# Design review: an antibody Fv against Frankiaceae thioredoxin

The target was thioredoxin from Frankiaceae: MSSTPSPAGVVTAPAGQVVTVTDRSFADLVLDSQVPVLVDFWAEWCPPCRMMAPVLDRIAADYAGRLVVASLNCDEQPQTARTYGVLAMPTFKIFRGGEPVASVVGARSGAAMRKLLDEHL

The starting Fv, numbered sequentially along each chain (H: heavy, L: light, target residues unprefixed): VH: QVQLEQSGAEVKKPGSSVKVSCKASGPDSNTYFISWVRQAPGQGLEWMGRIHPFFDKKNYAQKFQGRVTFTADKSTATSYMELRSLKSEDTAVYYCARPGDIEAPLSLDVWGLGTTVTVSS VL: DIVMTQSPLSLPVIPGEPASISCRSSQSLLYSNGQNLLDWYLQKPGQSPQLLIYLASNRASGVPDRFSGSGSGTDFTLTISRVEAEDVGVYYCLQTKNIHNITFGGGTKLEIK

All structures and outcomes here were predicted computationally, and none was tested by experiment.

## Trial 1: H:Thr31 and H:Lys57

Mutating H:threonine 31 to alanine and H:lysine 57 to arginine strengthened the modelled interaction. In CDR-H1, threonine had only grazed the target, whereas alanine packed against Thr83 and Tyr84. In CDR-H2, arginine kept lysine's contact with Ala27 and its salt bridges to Asp28 and Asp32. Nearby, H:His52 gained a hydrogen bond to Tyr84, while H:Asn59 lost its bond to Asp32. Neither mutation could be credited alone, and both entered the template, the best design so far.

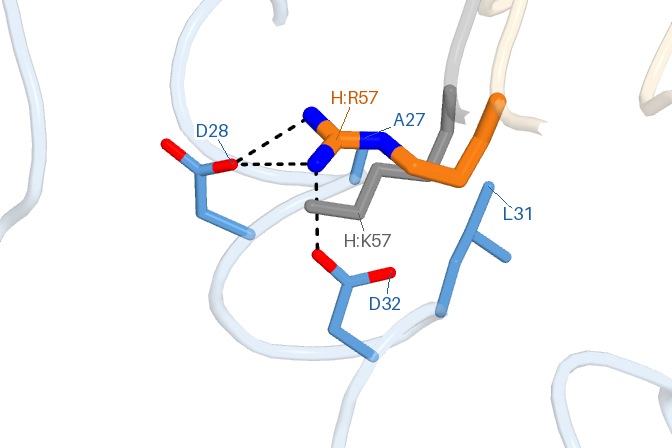
H:lysine 57 to arginine beside Ala27, Asp28 and Asp32, with the old side chain gray, the new one orange and target residues blue. Dashes in these pictures mark polar contacts in a single prediction; a bond that most other predictions lack is treated as absent in the text.

## Trial 2: H:Pro105 and H:Leu106

With H:proline 105 to asparagine and H:leucine 106 to phenylalanine, the modelled interaction became far weaker. These CDR-H3 residues had rested on the target's strands, proline against Val101 and leucine against Arg96 and Glu99. The variant could not be placed reliably. Lost loop rigidity or crowding by the larger ring may have been responsible.

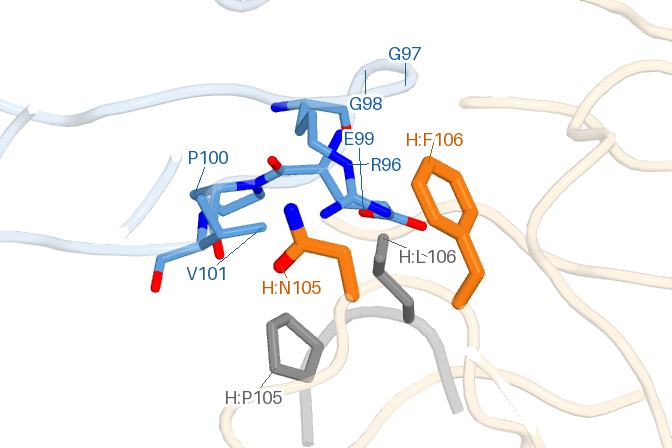
H:proline 105 to asparagine and H:leucine 106 to phenylalanine, overlaid on the template's pose near Arg96, Glu99 and Val101.

## Trial 3: H:Tyr32 and H:Phe55

Changing H:tyrosine 32 to threonine and H:phenylalanine 55 to leucine greatly weakened the predicted interaction and left the pose uncertain. Tyrosine had covered Glu99 and Pro100, while phenylalanine had occupied a largely hydrophobic patch formed by Phe26, Ala27, Leu31, Thr80 and Tyr84. Smaller side chains probably covered these surfaces less well, though either mutation could have dominated.

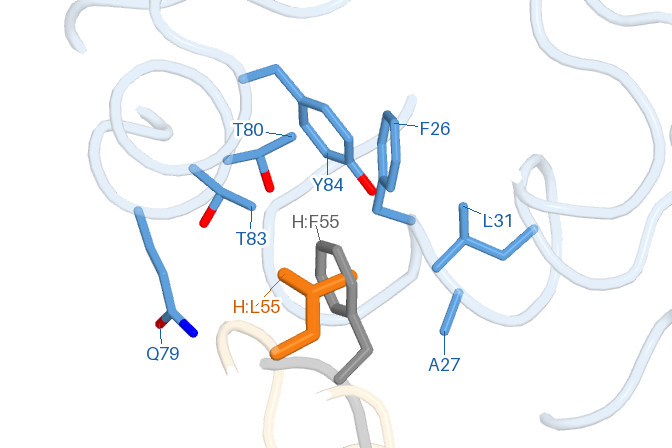
H:phenylalanine 55 to leucine among Phe26, Ala27, Leu31, Thr80 and Tyr84.

## Trial 4: H:Ala31 and H:Arg50

A much weaker modelled interaction followed H:alanine 31 to serine and H:arginine 50 to tyrosine. Alanine had touched Thr83 and Tyr84, and arginine had hydrogen-bonded to the Gly97 backbone. No dependable pose emerged. Since H:31 had already accommodated threonine's hydroxyl, replacing arginine seemed the likelier cause.

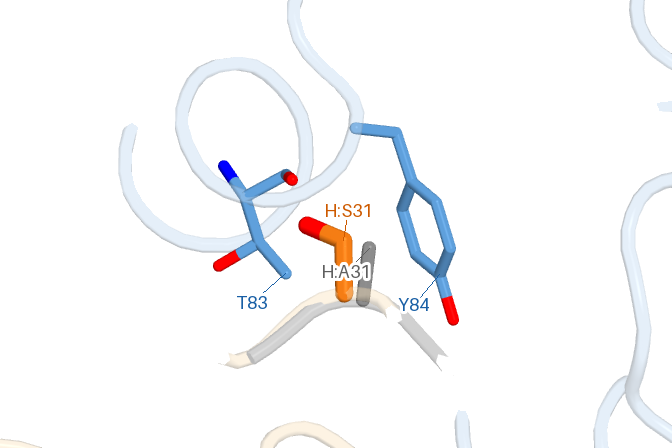
H:alanine 31 to serine, overlaid on the template's pose beside Thr83 and Tyr84.

## Trial 5: H:Arg50 and L:Asn33

Pairing H:arginine 50 to alanine with L:asparagine 33 to serine made the predicted interaction far weaker, with no reliable placement. Alanine could not supply arginine's side-chain hydrogen bond to Gly97. In CDR-L1, asparagine had bonded to the backbone of Glu119 and Leu121 at the target's C-terminus. Suspicion again fell on the loss of H:Arg50, although it was never changed alone.

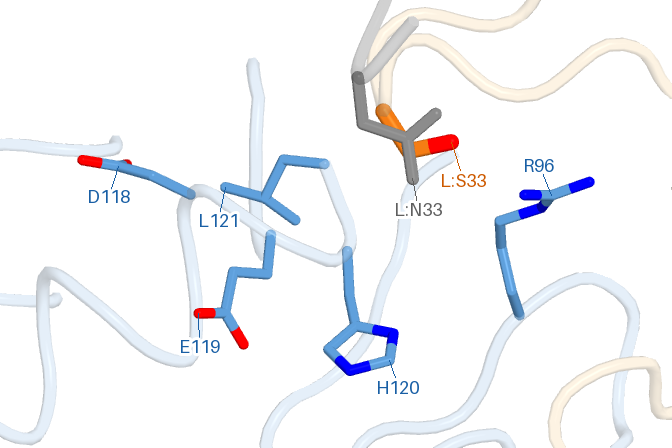
L:asparagine 33 to serine, overlaid on the template's pose near Glu119, His120 and Leu121.

## Trial 6: H:Phe33

On its own, H:phenylalanine 33 to lysine sharply weakened the modelled interaction. Phenylalanine had lain against Leu31, Gly98 and Glu99, with its backbone hydrogen-bonded to Glu99. Lysine yielded no trustworthy pose despite that nearby acid, suggesting that the site needed a broad nonpolar face more than a complementary charge.

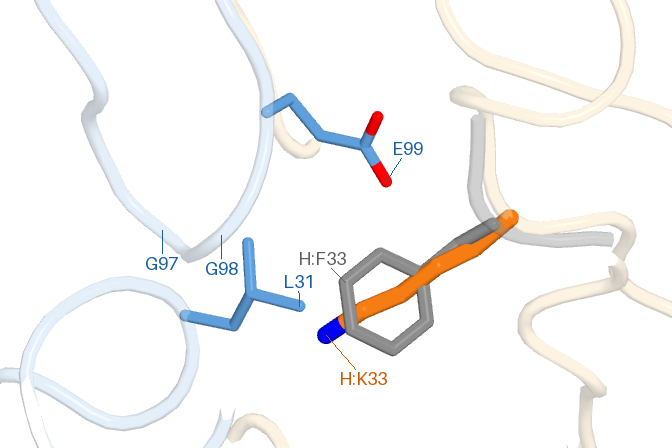
H:phenylalanine 33 to lysine beside Leu31, Gly98 and Glu99.

## Trial 7: H:Ile102 and L:Ile99

The modelled interaction grew stronger with H:isoleucine 102 to glutamate and L:isoleucine 99 to proline. H:Ile102 had packed along Pro100, Val101 and Ala102. Glutamate gave up Pro100 but added a salt bridge to Lys93 and hydrogen bonds to Ser103. L:Pro99 preserved isoleucine's contact with Gly97 and may have stiffened CDR-L3. Both were carried forward, their separate contributions unknown.

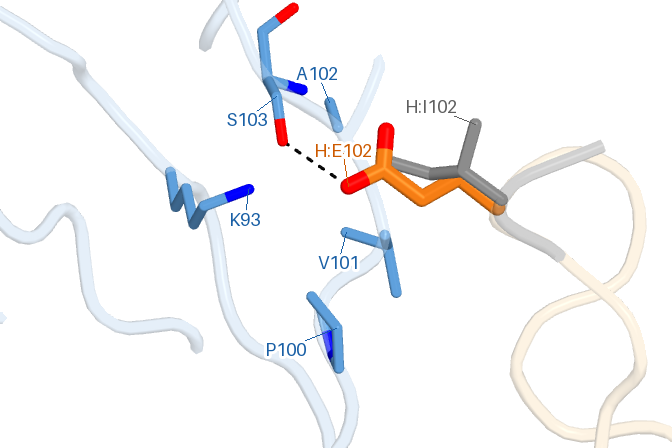
H:isoleucine 102 to glutamate near Lys93, Val101, Ala102 and Ser103.

## Trial 8: H:Phe33 and H:Pro105

Together, H:phenylalanine 33 to histidine and H:proline 105 to tryptophan left the predicted interaction much weaker. The binder adopted a different pose, in which histidine made no consistent contact and tryptophan lay on Pro100 instead of proline's partner, Val101. The result fitted a need for phenylalanine at H:33, but tryptophan's bulk could also have displaced the binder.

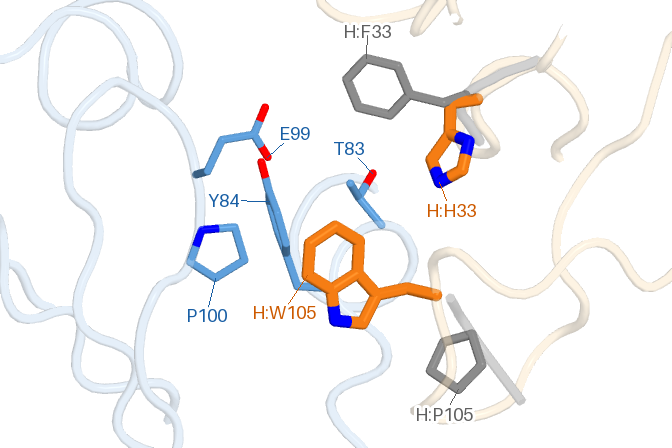
H:proline 105 to tryptophan and H:phenylalanine 33 to histidine near Tyr84, Glu99 and Pro100, with the template overlaid on the new pose.

## Trial 9: H:Tyr32 and L:Pro99

Mutating H:tyrosine 32 to valine while reverting L:proline 99 to isoleucine severely weakened the modelled interaction. Tyrosine had contacted Glu99 and Pro100, and proline Gly97, but the variant's pose was unresolved. Earlier templates had tolerated L:Ile99, so losing the aromatic ring was the more plausible explanation.

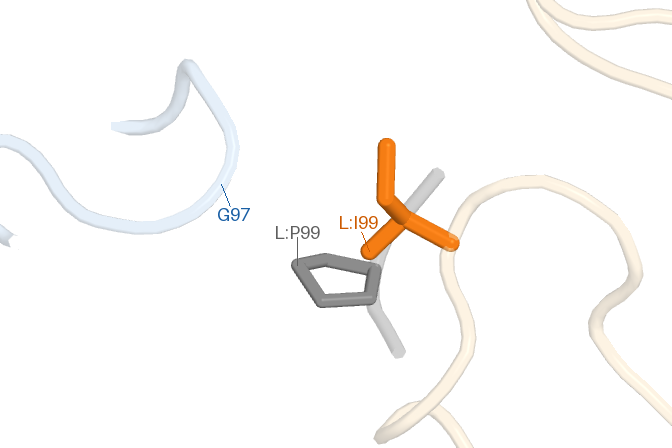
L:proline 99 to isoleucine, overlaid on the template's pose beside Gly97.

## Trial 10: L:Ser32 and L:Asn33

After L:serine 32 to arginine and L:asparagine 33 to arginine, the predicted interaction was far weaker. The original residues' hydrogen bonds to the Glu119 and Leu121 backbone gave way to simple packing, L:Arg32 on Leu121 and L:Arg33 on Asp118. L:Tyr31 gained contact with His120, but H:Tyr32 and H:Glu102 lost packing. The long side chains probably kept CDR-L1 from fitting closely around the C-terminus.

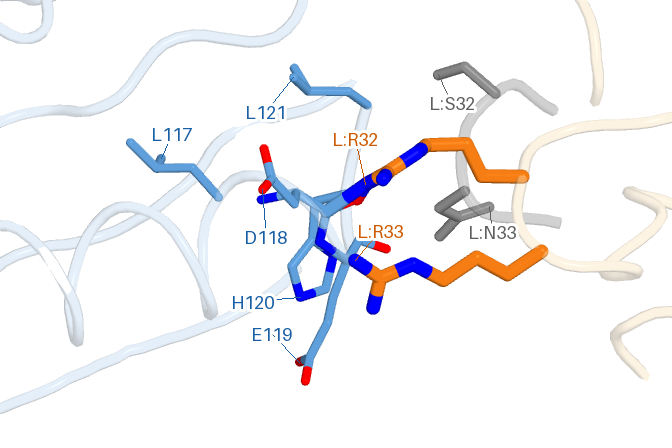
L:serine 32 to arginine and L:asparagine 33 to arginine near Asp118, Glu119 and Leu121, with the template overlaid on the new pose.

## Trial 11: L:Leu37

The single mutation L:leucine 37 to tyrosine produced a stronger modelled interaction and joined the template. Leucine had scarcely reached Arg96, whereas tyrosine packed against it, plausibly because the ring extended farther and offered arginine a flat surface. L:Pro99 also gained contact with Arg96, and L:Asn33 with His120.

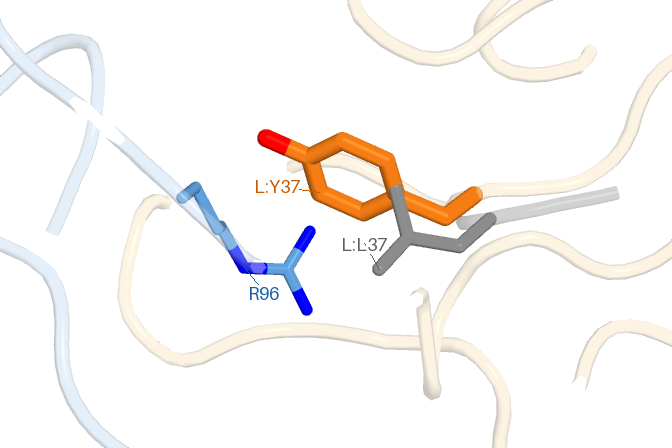
L:leucine 37 to tyrosine beside Arg96.

## Trial 12: H:Pro99 and L:His100

Changing H:proline 99 to arginine and L:histidine 100 to arginine strengthened the predicted interaction. Where proline had only brushed the target's Glu99, H:Arg99 formed a salt bridge with it and hydrogen-bonded to the Pro100 backbone. L:Arg100 retained histidine's Gly97 contact, packed against Asp32 and bonded to the backbone of Leu31 and Ser33. Long hydrogen-bond donors appeared to suit these acidic surroundings. Both were kept, although H:Phe33 lost its packing on Leu31, and H:Glu102 on Val101 and Ala102.

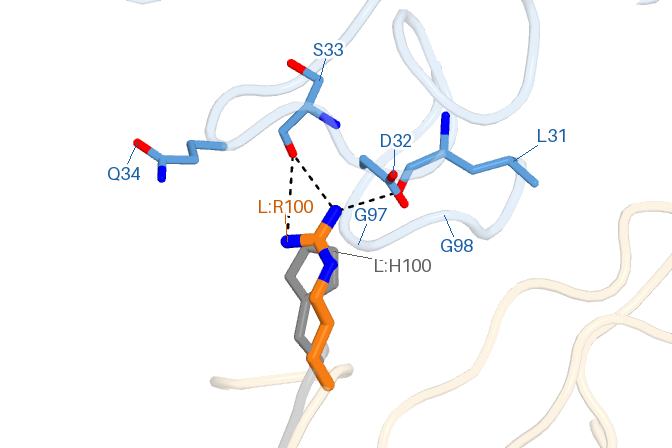
L:histidine 100 to arginine among Leu31, Asp32, Ser33 and Gly97.

## Trial 13: L:Lys97

The modelled interaction was essentially unchanged by L:lysine 97 to aspartate. The backbone hydrogen bond to Arg96 persisted, and aspartate added a salt bridge to it. H:Leu106 also gained packing there, but L:Tyr31 lost its hydrogen bond to Arg96, so the changes may have cancelled. The template retained lysine.

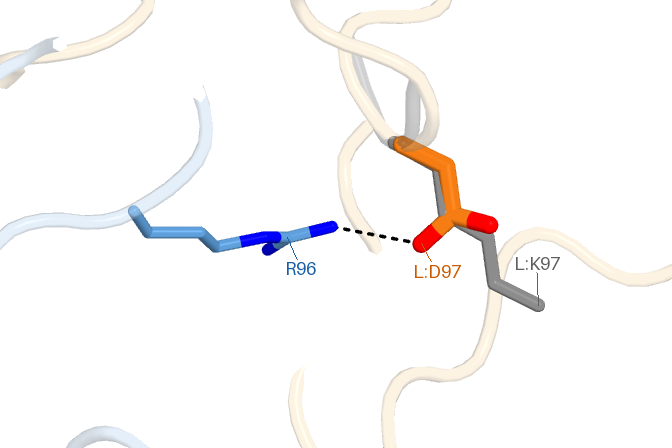
L:lysine 97 to aspartate beside Arg96.

## Trial 14: H:Glu102

Shortening H:glutamate 102 to aspartate left the predicted interaction about as strong as before. By this stage glutamate only skimmed Val101, Ala102 and Ser103, and aspartate made no lasting contact. There was apparently little to lose, and glutamate stayed.

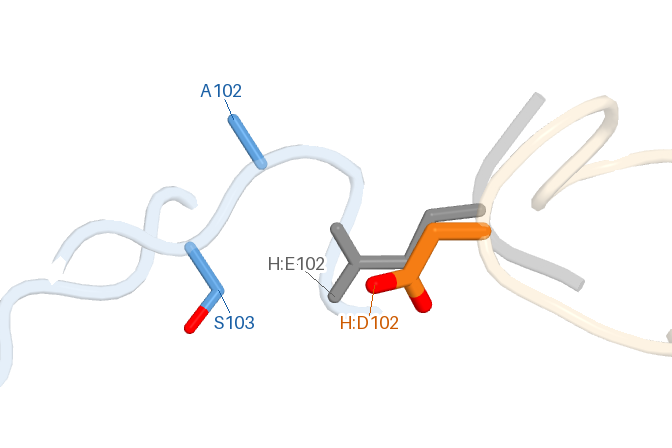
H:glutamate 102 to aspartate near Ala102 and Ser103.

## Trial 15: H:Arg99 and L:Tyr31

Combining H:arginine 99 to serine with L:tyrosine 31 to arginine weakened the modelled interaction drastically, leaving no credible pose. H:Arg99 had engaged Glu99 and Pro100, while tyrosine had hydrogen-bonded to Arg96 and packed against it and Leu121. Earlier templates had managed without H:Arg99, which pointed tentatively to the lost ring or to the new positive charge beside Arg96.

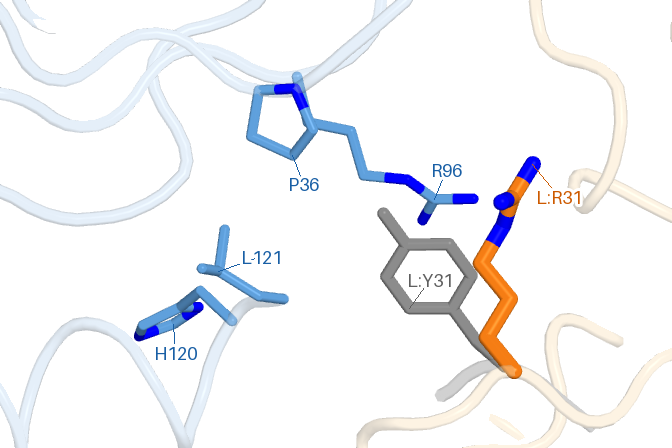
L:tyrosine 31 to arginine, overlaid on the template's pose near Pro36, Arg96 and Leu121.

## The final design and what the target favored

The best design was the template from trial 12: VH: QVQLEQSGAEVKKPGSSVKVSCKASGPDSNAYFISWVRQAPGQGLEWMGRIHPFFDRKNYAQKFQGRVTFTADKSTATSYMELRSLKSEDTAVYYCARRGDEEAPLSLDVWGLGTTVTVSS VL: DIVMTQSPLSLPVIPGEPASISCRSSQSLLYSNGQNYLDWYLQKPGQSPQLLIYLASNRASGVPDRFSGSGSGTDFTLTISRVEAEDVGVYYCLQTKNPRNITFGGGTKLEIK

It carried H:Ala31, H:Arg57, H:Arg99, H:Glu102, L:Tyr37, L:Pro99 and L:Arg100. Its modelled interaction was far stronger than the starting design's, and its interface was predicted with confidence.

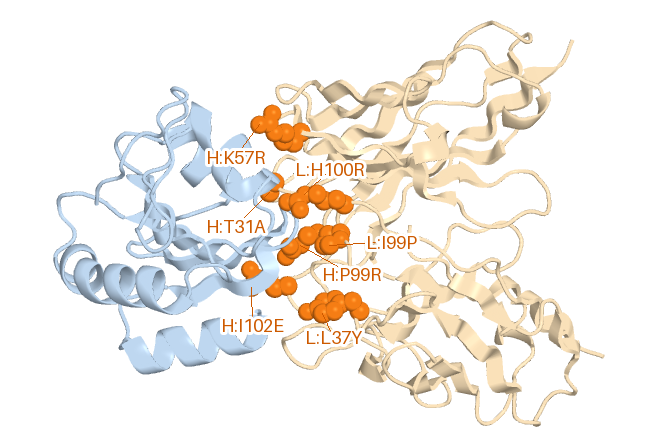
The final complex, with the target pale blue, the binder pale orange and side chains that differ from the start as orange spheres.

The predictions favored aromatic packing: H:Phe33 on Gly98 and Glu99, H:Tyr32 on Glu99 and Pro100, H:Phe55 in the patch around Leu31 and Tyr84, and L:Tyr31 against Arg96 and Leu121. Of these, only H:Phe33 was tested alone. Tyrosine was also preferred to leucine at L:37, although it was not among the final design's main contacts.

Around these rings, the predictions favored arginines facing acids or backbone carbonyls: H:Arg57 at Asp28 and Asp32, H:Arg99 at Glu99, H:Arg50 at Gly97, and L:Arg100 at Leu31 and Ser33. Compact residues suited the close approaches, with H:Ala31 on Thr83, H:Pro105 on Val101, L:Pro99 on Gly97, and polar L:Ser32 and L:Asn33 at the C-terminus.

The changes to avoid, judged mostly from paired mutations, were replacing the aromatic residues or H:Arg50, altering H:Pro105 and H:Leu106, and putting arginine at L:31 to L:33. An extra salt bridge to Arg96 brought no predicted gain, so charge seemed useful only where it complemented the existing packing and hydrogen bonds.